Interviewer: The target is a phosphotransferase from an unclassified Richelia, possibly just one domain: MAKATTDLSPCLKPGACVSLSGQWELPQNFVRPIYDENRLNTALQALYPAVSNGLISIEHYHLLTTATQKIKKVMQSLETVQNWGLIHADLHEANYLFHNEQIRPIDFSRCGFGYYLYDIAQSIDHLIPQVRTSFFEGYQTIRNLPANYLQITEGFSIMASLEVFAFHANNPQQHQWLSDTVQYVAQKHVPKYLEDNSFLLDIY

The starting nanobody is: EVKLVESGGGLVQPGGSLRLSCAASGSILIFIFIGWYRQTPGKQRDLVADISRGDSTDYGDSVKGRFTISRDNTKNTVYLQMNSLKPEDTAVYYCYGVKPGYEFYWGQGTQVTVSS

A model of the two together, with the target as the first chain:
């Protein structure tokens, strides 16, 4: 039972998930996405047709735009040697297999280069705030975090959301979810992010 | 699966009051936020009010000071007290709840009409 509990720890210790994604070797001549400023801009631009179609308000789009500008400044402040590398870029609970009490990431179709905290942002998306705190505590047993790791992770959470929005922007089956979720992120996450108030750990 | 059911809508004169109720079929504490959106035909849903699991409240600008959200966790019910109603408040009012990971729950809606 204690070993079974520790085998579930990778979901509560983000460093283990990030380490797993950072350990595999790319095939030669392999071209992968780069999860950088340009990709963030591309995701934001890809969402604009939903504004033109009336699915997303222009006010919410402007809030997302302002958030991306802050995220880009944070990226520019990060030292790449300690914060950048090969990432999974799609670490959510549906992309884990649980077998013999071990958790294994699957579906590396989106893997590429980016910030390690981007993978963490995706891994904790479904967790409640108290469990997110434990996730960061577990990660720190494996890898040091920058002093402002929460602010960085919150920005990358918004970036990950933009990537999902862009992916679904032309899918009519997802338009209601997209409308609801863009509105929620723009109204509940972006203002807190811009004010340096936590939304990942704040349930008040 | 938790279901949300609204009640208390209806026709009211300008300046009047209504109290909406949203009854949940299970614990409302599973939600990060629970509250109310409203929608007029052809427009997106707008936030009216919500309350966090920790009792922090948020209000849309057009209703602040006139509407009050509250909850009773033992009854798994959220209330919207609407005072000083205006014709502009005419809409379908939806109860909503959201869990982590953007899992949204919506009620069926209740019509509120403010008309002379």
């Amino acid at each position: 039972m204690a070993k079974a509990t520790t085998d579930l720890s990778p979901c509560l210790k983000p460093g283990a998930c990030v380490s797993l994604s950072g350990q595999w070797e790319l095939p030669q001549n392999f071209v992968r996405p780069i999860y950088d400023e340009n990709r963030l801009n591309t995701a934001l631009q890809a969402l604009y047709p939903a504004v033109s179609n009336g699915l997303i308000s222009i006010e919410h789009y402007h809030l997302l735009t302002t958030a991306t500008q802050k995220i880009k400044k944070v990226m520019q402040s990060l030292e790449t040697v300690q914060n950048w590398g090969l990432i999974h870029a799609d670490l959510h609970e549906a992309n884990y297999l649980f077998h013999n009490e071990q958790i294994r990431p699957i579906d590396f179709s989106r893997c590429g280069f980016g910030y390690y905290l981007y993978d963490i942002a995706q891994s904790i998306d479904h967790l409640i705030p108290q469990v997110r705190t434990s996730f960061f505590e577990g990660y720190q047993t494996i890898r040091n975090l920058p002093a402002n790791y929460l602010q960085i992770t919150e920005g990358f959470s918004i970036m990950a959301s933009l990537e999902v929005f862009a992916f679904h922007a032309n899918n009519p089956q997802q338009h209601q979810w997209l409308s609801d979720t863009v509105q929620y992120v723009a109204q509940k996450h972006v203002p807190k992010y811009l004010e340096d108030n936590s939304f990942l750990l704040d349930i008040y | 699966e938790v279901k949300l059911v609204e009640s208390g809508g209806g026709l009211v004169q300008p300046g009047g009051s209504l109290r909406l109720s949203c009854a949940a079929s299970g614990s409302i504490l599973i939600f990060i936020f629970i509250g109310w959106y409203r929608q007029t035909p052809g427009k997106q849903r707008d936030l009216v009010a919500d309350i966090s699991r920790g009792d922090s409240t948020d209000y849309g600008d057009s209703v602040k000071g006139r509407f009050t959200i509250s909850r009773d966790n033992t009854k798994n019910t959220v209330y919207l007290q609407m005072n000083s109603l205006k014709p502009e408040d005419t809409a379908v009012y939806y109860c909503y709840g959201v869990k982590p990971g953007y899992e949204f729950y919506w009620g069926q809606g209740t019509q509120v009409t403010v008309s002379s």

Designer: All structures and outcomes here are predicted rather than measured, so real binding may differ.

Interviewer: Numbering sequentially along each chain, what does D50G in the binder's CDR2 do?

Designer: It is predicted to destabilize the complex greatly. Asp50 forms a salt bridge with target Lys188. Glycine offers no charge to pair with it, and the mutant has no reliable pose. The starting design remains the template, meaning the best design so far.

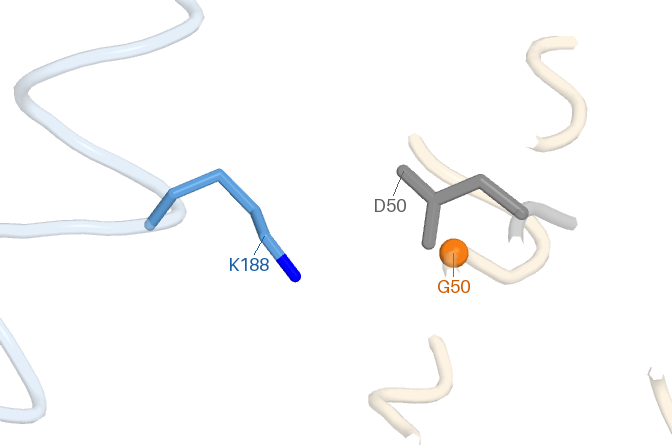
D50G beside target Lys188, with the old side chain gray, the new one orange and target residues blue. Here and below, any dashes link polar atoms that lie close in one sampled model; only those that persist from model to model count as bonds in the text.

Interviewer: And F104N, in CDR3?

Designer: The modelled interaction gets much weaker. Phe104 lies against target Asp180, Thr181 and Tyr184. Small, polar asparagine probably cannot cover that helical surface, and the binder's placement becomes uncertain.

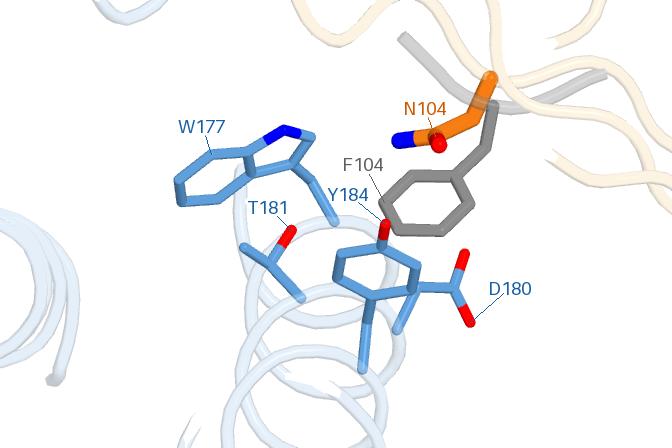
F104N overlaid on the template pose, near target Asp180, Thr181 and Tyr184.

Interviewer: What about I32K, in CDR1?

Designer: It comes out far behind in the prediction, with no dependable pose. Ile32 only grazes target Tyr184, so its contacts don't explain a loss this large.

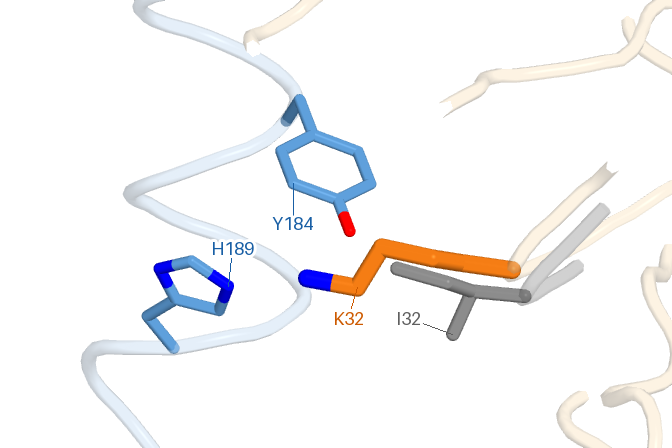
I32K with target Tyr184 and His189.

Interviewer: How does D50Y fare?

Designer: The predicted effect is strongly negative, and the docking is unresolved. Tiny glycine and bulky tyrosine both lose, which suggests that the charge facing target Lys188 matters more than size.

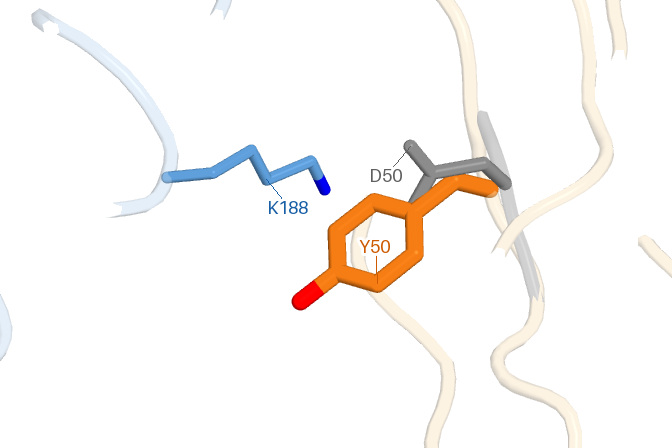
D50Y overlaid on the template pose, near target Lys188.

Interviewer: Suppose CDR3 takes G101I and F104L together?

Designer: That pair is predicted to destabilize the complex severely. In the template, Gly101 hydrogen-bonds to target Asp125, backbone to backbone. Branched isoleucine may hinder that approach, while leucine removes the Phe104 ring. No clear pose emerges, and their effects can't be separated.

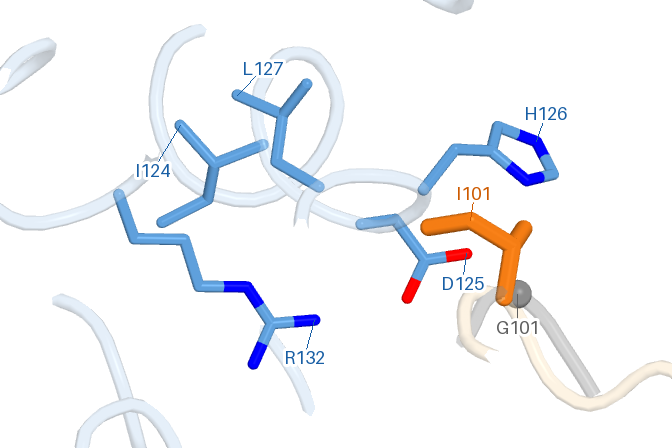
G101I overlaid on the template pose, near target Asp125, His126 and Leu127.

Interviewer: And G101L alone?

Designer: The modelled interaction gets weaker. Leucine rests against target Glu93 and His126, but the backbone bond to Asp125 goes, and neighbouring binder Pro100 loses target Leu127 and Ile128. A side chain here seems to stop the two loops fitting closely.

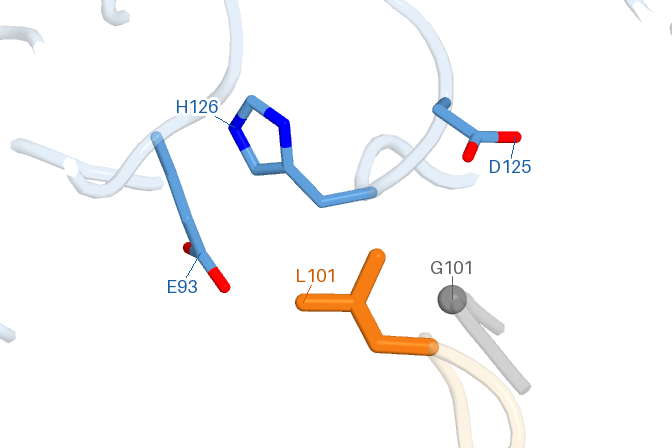
G101L with target Glu93, Asp125 and His126.

Interviewer: What happens when I32K comes with F33D?

Designer: The prediction is about level, so the template stays. Phe33 contacts target Tyr184 and Lys188; Asp33 instead hydrogen-bonds to Tyr184, which Lys32 also touches. Binder Asp58 gains a salt bridge to target Lys192, while framework Gln44 loses two hydrogen bonds. Aspartate offsets the cost of I32K, perhaps by balancing its charge.

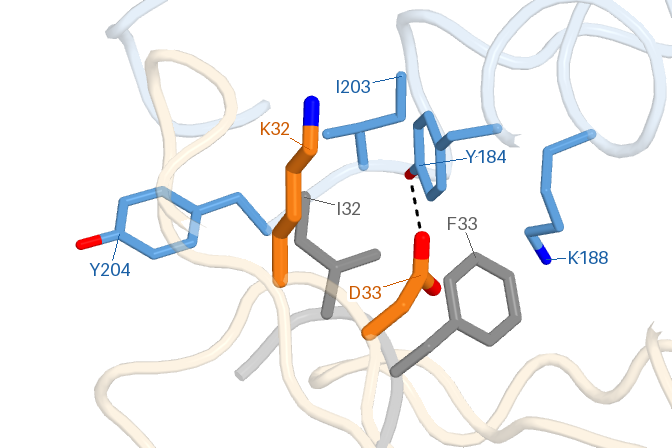
I32K and F33D with target Tyr184, Lys188 and Tyr204.

Interviewer: What about D50W, G101Y and F104T?

Designer: This mutant falls far behind in the prediction and can't be placed reliably. It alters the partners of target Lys188, Asp125 and Tyr184 at once, so any of the substitutions could contribute.

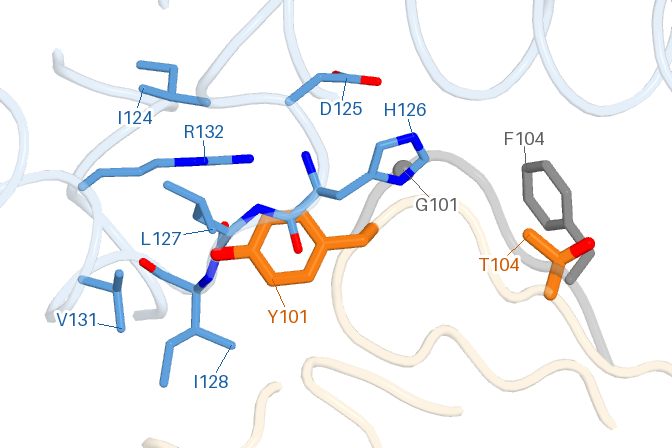
G101Y and F104T overlaid on the template pose, with target Asp125, His126 and Arg132.

Interviewer: And S52V, R53D and D58S, all in CDR2?

Designer: The predicted effect is heavily negative, with the pose left in doubt. In the template, Ser52 touches target Tyr204, Arg53 brushes Ile203, and Asp58 makes a second salt bridge to Lys188. Losing that bridge is a plausible cause, though it isn't isolated.

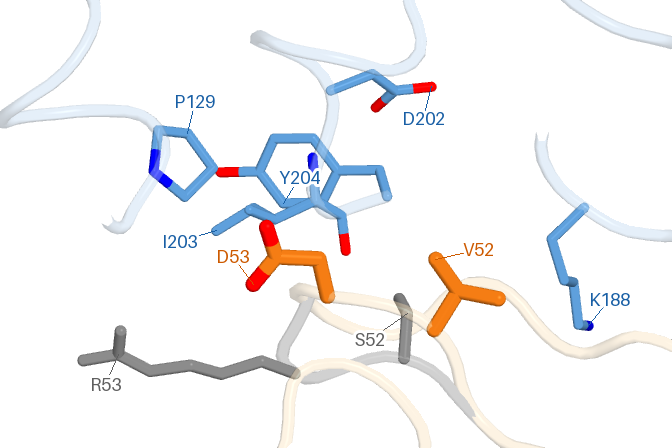
S52V and R53D overlaid on the template pose, near target Asp202, Ile203 and Tyr204.

Interviewer: How do F33K, D50Q and F104Y do together?

Designer: The modelled interaction gets far weaker, and no trustworthy pose remains. Target Lys188 would lose an acidic partner and face a lysine where Phe33 sat, which probably repels it. The added hydroxyl at binder position 104 can't be judged separately.

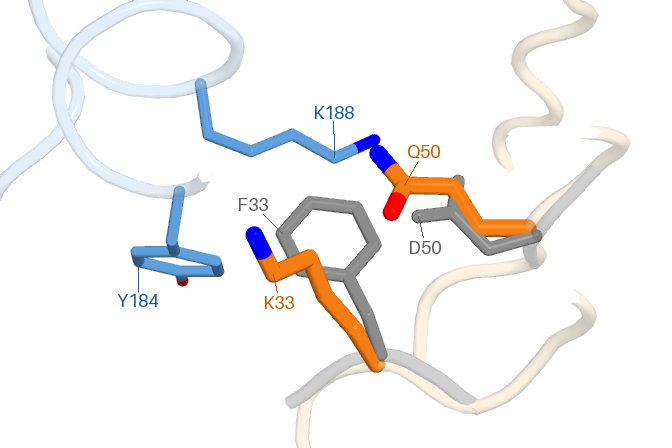
F33K and D50Q overlaid on the template pose, near target Tyr184 and Lys188.

Interviewer: What about F33G with S56R in CDR2?

Designer: This pair is predicted to stabilize the complex and becomes the template. Ser56 hardly reaches target Tyr204, whereas the longer arginine lies against it, despite the like charge of target Lys192 nearby. Gly33 gives up the contacts with Tyr184 and Lys188, so the Phe33 ring appears dispensable. Either substitution could supply the gain.

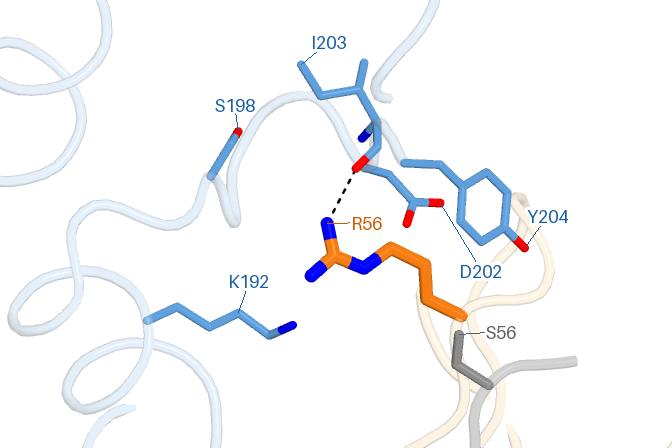
S56R with target Lys192, Asp202 and Tyr204.

Interviewer: On that template, what do D50L and S52D do?

Designer: They come out far behind in the prediction, without a settled pose. Leucine removes a salt bridge to target Lys188. Ser52 now hydrogen-bonds to target Asp202, so aspartate there may also set acid against acid.

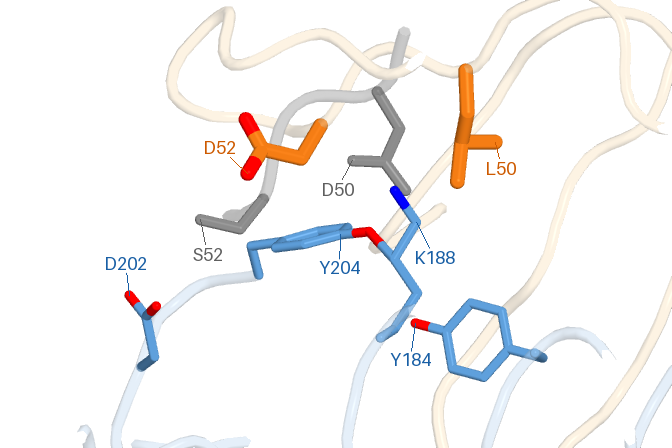
D50L and S52D with target Lys188 and Asp202.

Interviewer: And G54F in CDR2 with Y102F in CDR3?

Designer: The predicted effect is sharply negative. Phe54 touches target Asp202 but lacks glycine's backbone hydrogen bond to it. Phe102 keeps the packing against target Thr181, Tyr184, Val185 and His189, while losing the hydrogen bond to His189. This mutant alone can't say which loss matters.

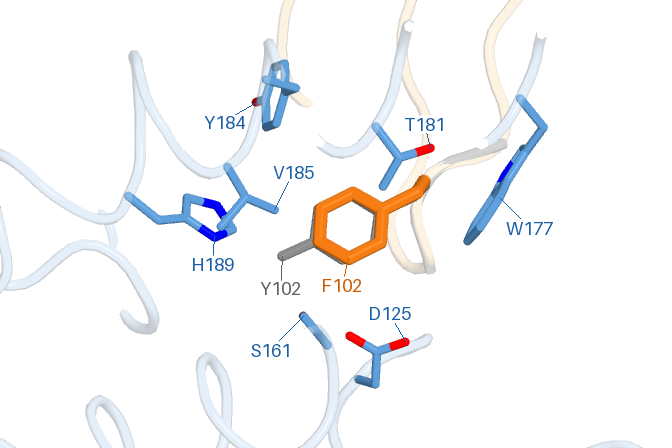
Y102F with target Thr181, Tyr184, Val185 and His189.

Interviewer: What follows from I32F, S52D and F104L?

Designer: They are predicted to destabilize the complex substantially. Phe32 gains packing against target Tyr184 and His189, and Asp52 pairs with target Lys192. However, Asp52 also sits near target Asp202, and Leu104 no longer reaches Thr181. Repulsion and poorer helix coverage may outweigh the additions.

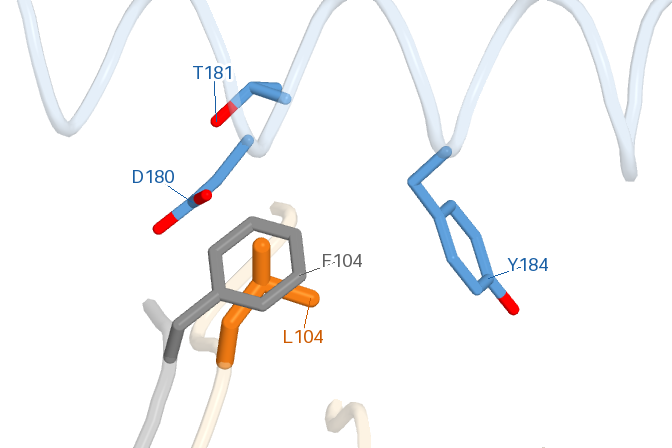
F104L with target Asp180, Thr181 and Tyr184.

Interviewer: How about R56Y, V98I and F104H?

Designer: The modelled interaction becomes much weaker. Tyr56 contacts target Asp202 and hydrogen-bonds to the Tyr204 backbone, while Ile98 in CDR3 keeps valine's contact with target Tyr184. His104 gains a hydrogen bond to Thr181 but loses Tyr184, possibly a poor trade, though the other substitutions may contribute.

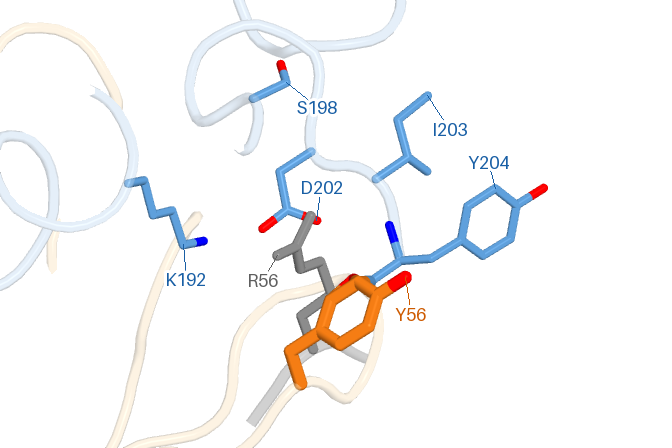
R56Y with target Lys192, Asp202 and Tyr204.

Interviewer: And G54I with F104Y?

Designer: That mutant lands far behind in the prediction. Ile54 swaps the backbone bond to target Asp202 for packing against Asp202 and Tyr204. Tyr104, like histidine, bonds to target Thr181 and leaves Tyr184, and binder Trp106 loses its hydrogen bond to Asp180. Either site may be responsible.

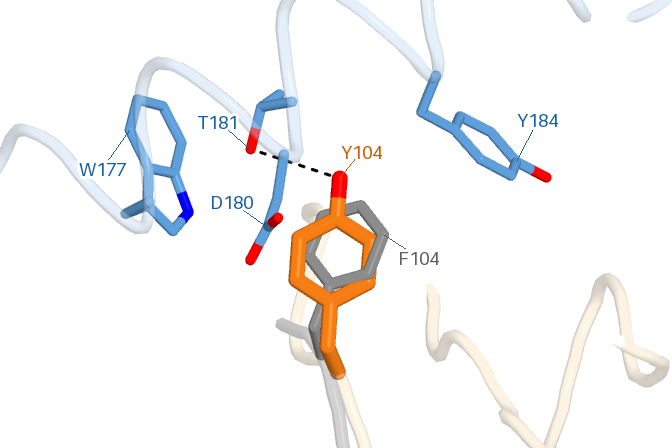
F104Y with target Asp180, Thr181 and Tyr184.

Interviewer: What does Y102I do alone?

Designer: The modelled interaction gets stronger, and this becomes the template. Isoleucine keeps target Thr181, Tyr184 and His189, while giving up Val185 and the hydrogen bonds to Trp177 and His189. Binder Gln44 gains a hydrogen bond to target Ser179. A compact hydrophobic side chain seems sufficient, which casts more suspicion on G54F in the earlier pair.

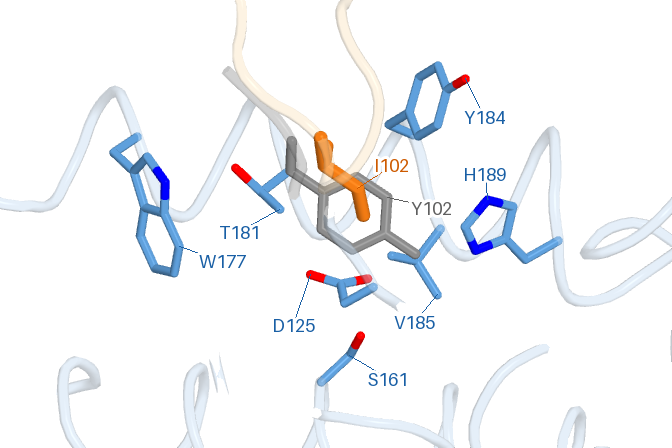
Y102I with target Trp177, Thr181, Tyr184 and His189.

Interviewer: What about I32K, G33D and E103K?

Designer: The predicted effect is positive, and all three join the template. In CDR3, Glu103 has no lasting contact, whereas Lys103 forms a salt bridge with target Glu93. Asp33 adds a hydrogen bond to target Tyr184, Lys32 only skims the surface, and the backbone of binder Leu47 bonds to target Gln183. The charge reversal is an appealing explanation, but it is never tested alone.

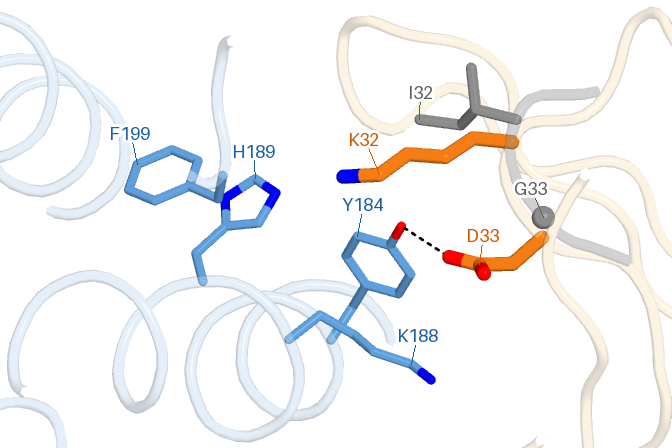
I32K and G33D with target Tyr184, His189 and Phe199.

Interviewer: Which design is best overall?

Designer: That one, which comes out far ahead of the start in the prediction and has a confidently modelled interface. It carries I32K, F33D, S56R, Y102I and E103K: EVKLVESGGGLVQPGGSLRLSCAASGSILIFKDIGWYRQTPGKQRDLVADISRGDRTDYGDSVKGRFTISRDNTKNTVYLQMNSLKPEDTAVYYCYGVKPGIKFYWGQGTQVTVSS

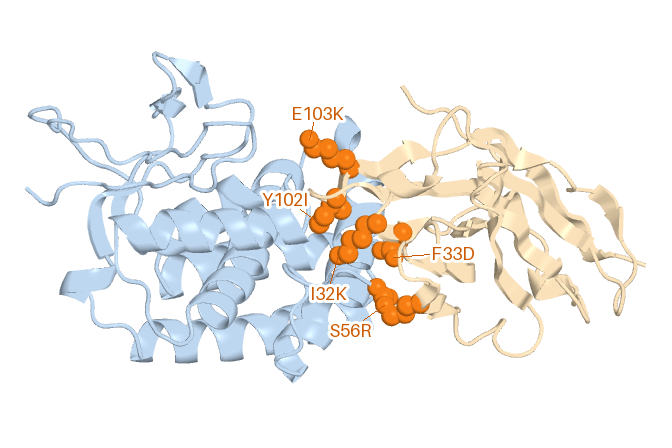
The final complex, with the target pale blue, the binder pale orange and side chains that differ from the start as orange spheres.

Interviewer: So what does this target want from a binder?

Designer: The predictions favor aspartates at binder positions 50 and 58, facing target Lys188, and hydrophobic Val98, Ile102 and Phe104 against the helix around target Tyr184. They favor glycine at 101, where the backbone meets target Asp125 and Pro100 covers the adjoining loop, and probably at 54 too. Asp33, Arg56 and Lys103 offer polar partners for target Tyr184, Asp202 and Glu93 respectively, though their support comes only from combinations.

They disfavor removing the charge at 50, adding bulk at 101, and introducing Lys32 without Asp33. Every mutant that replaces Phe104 or Ser52 also falls behind, although only F104N isolates such a change.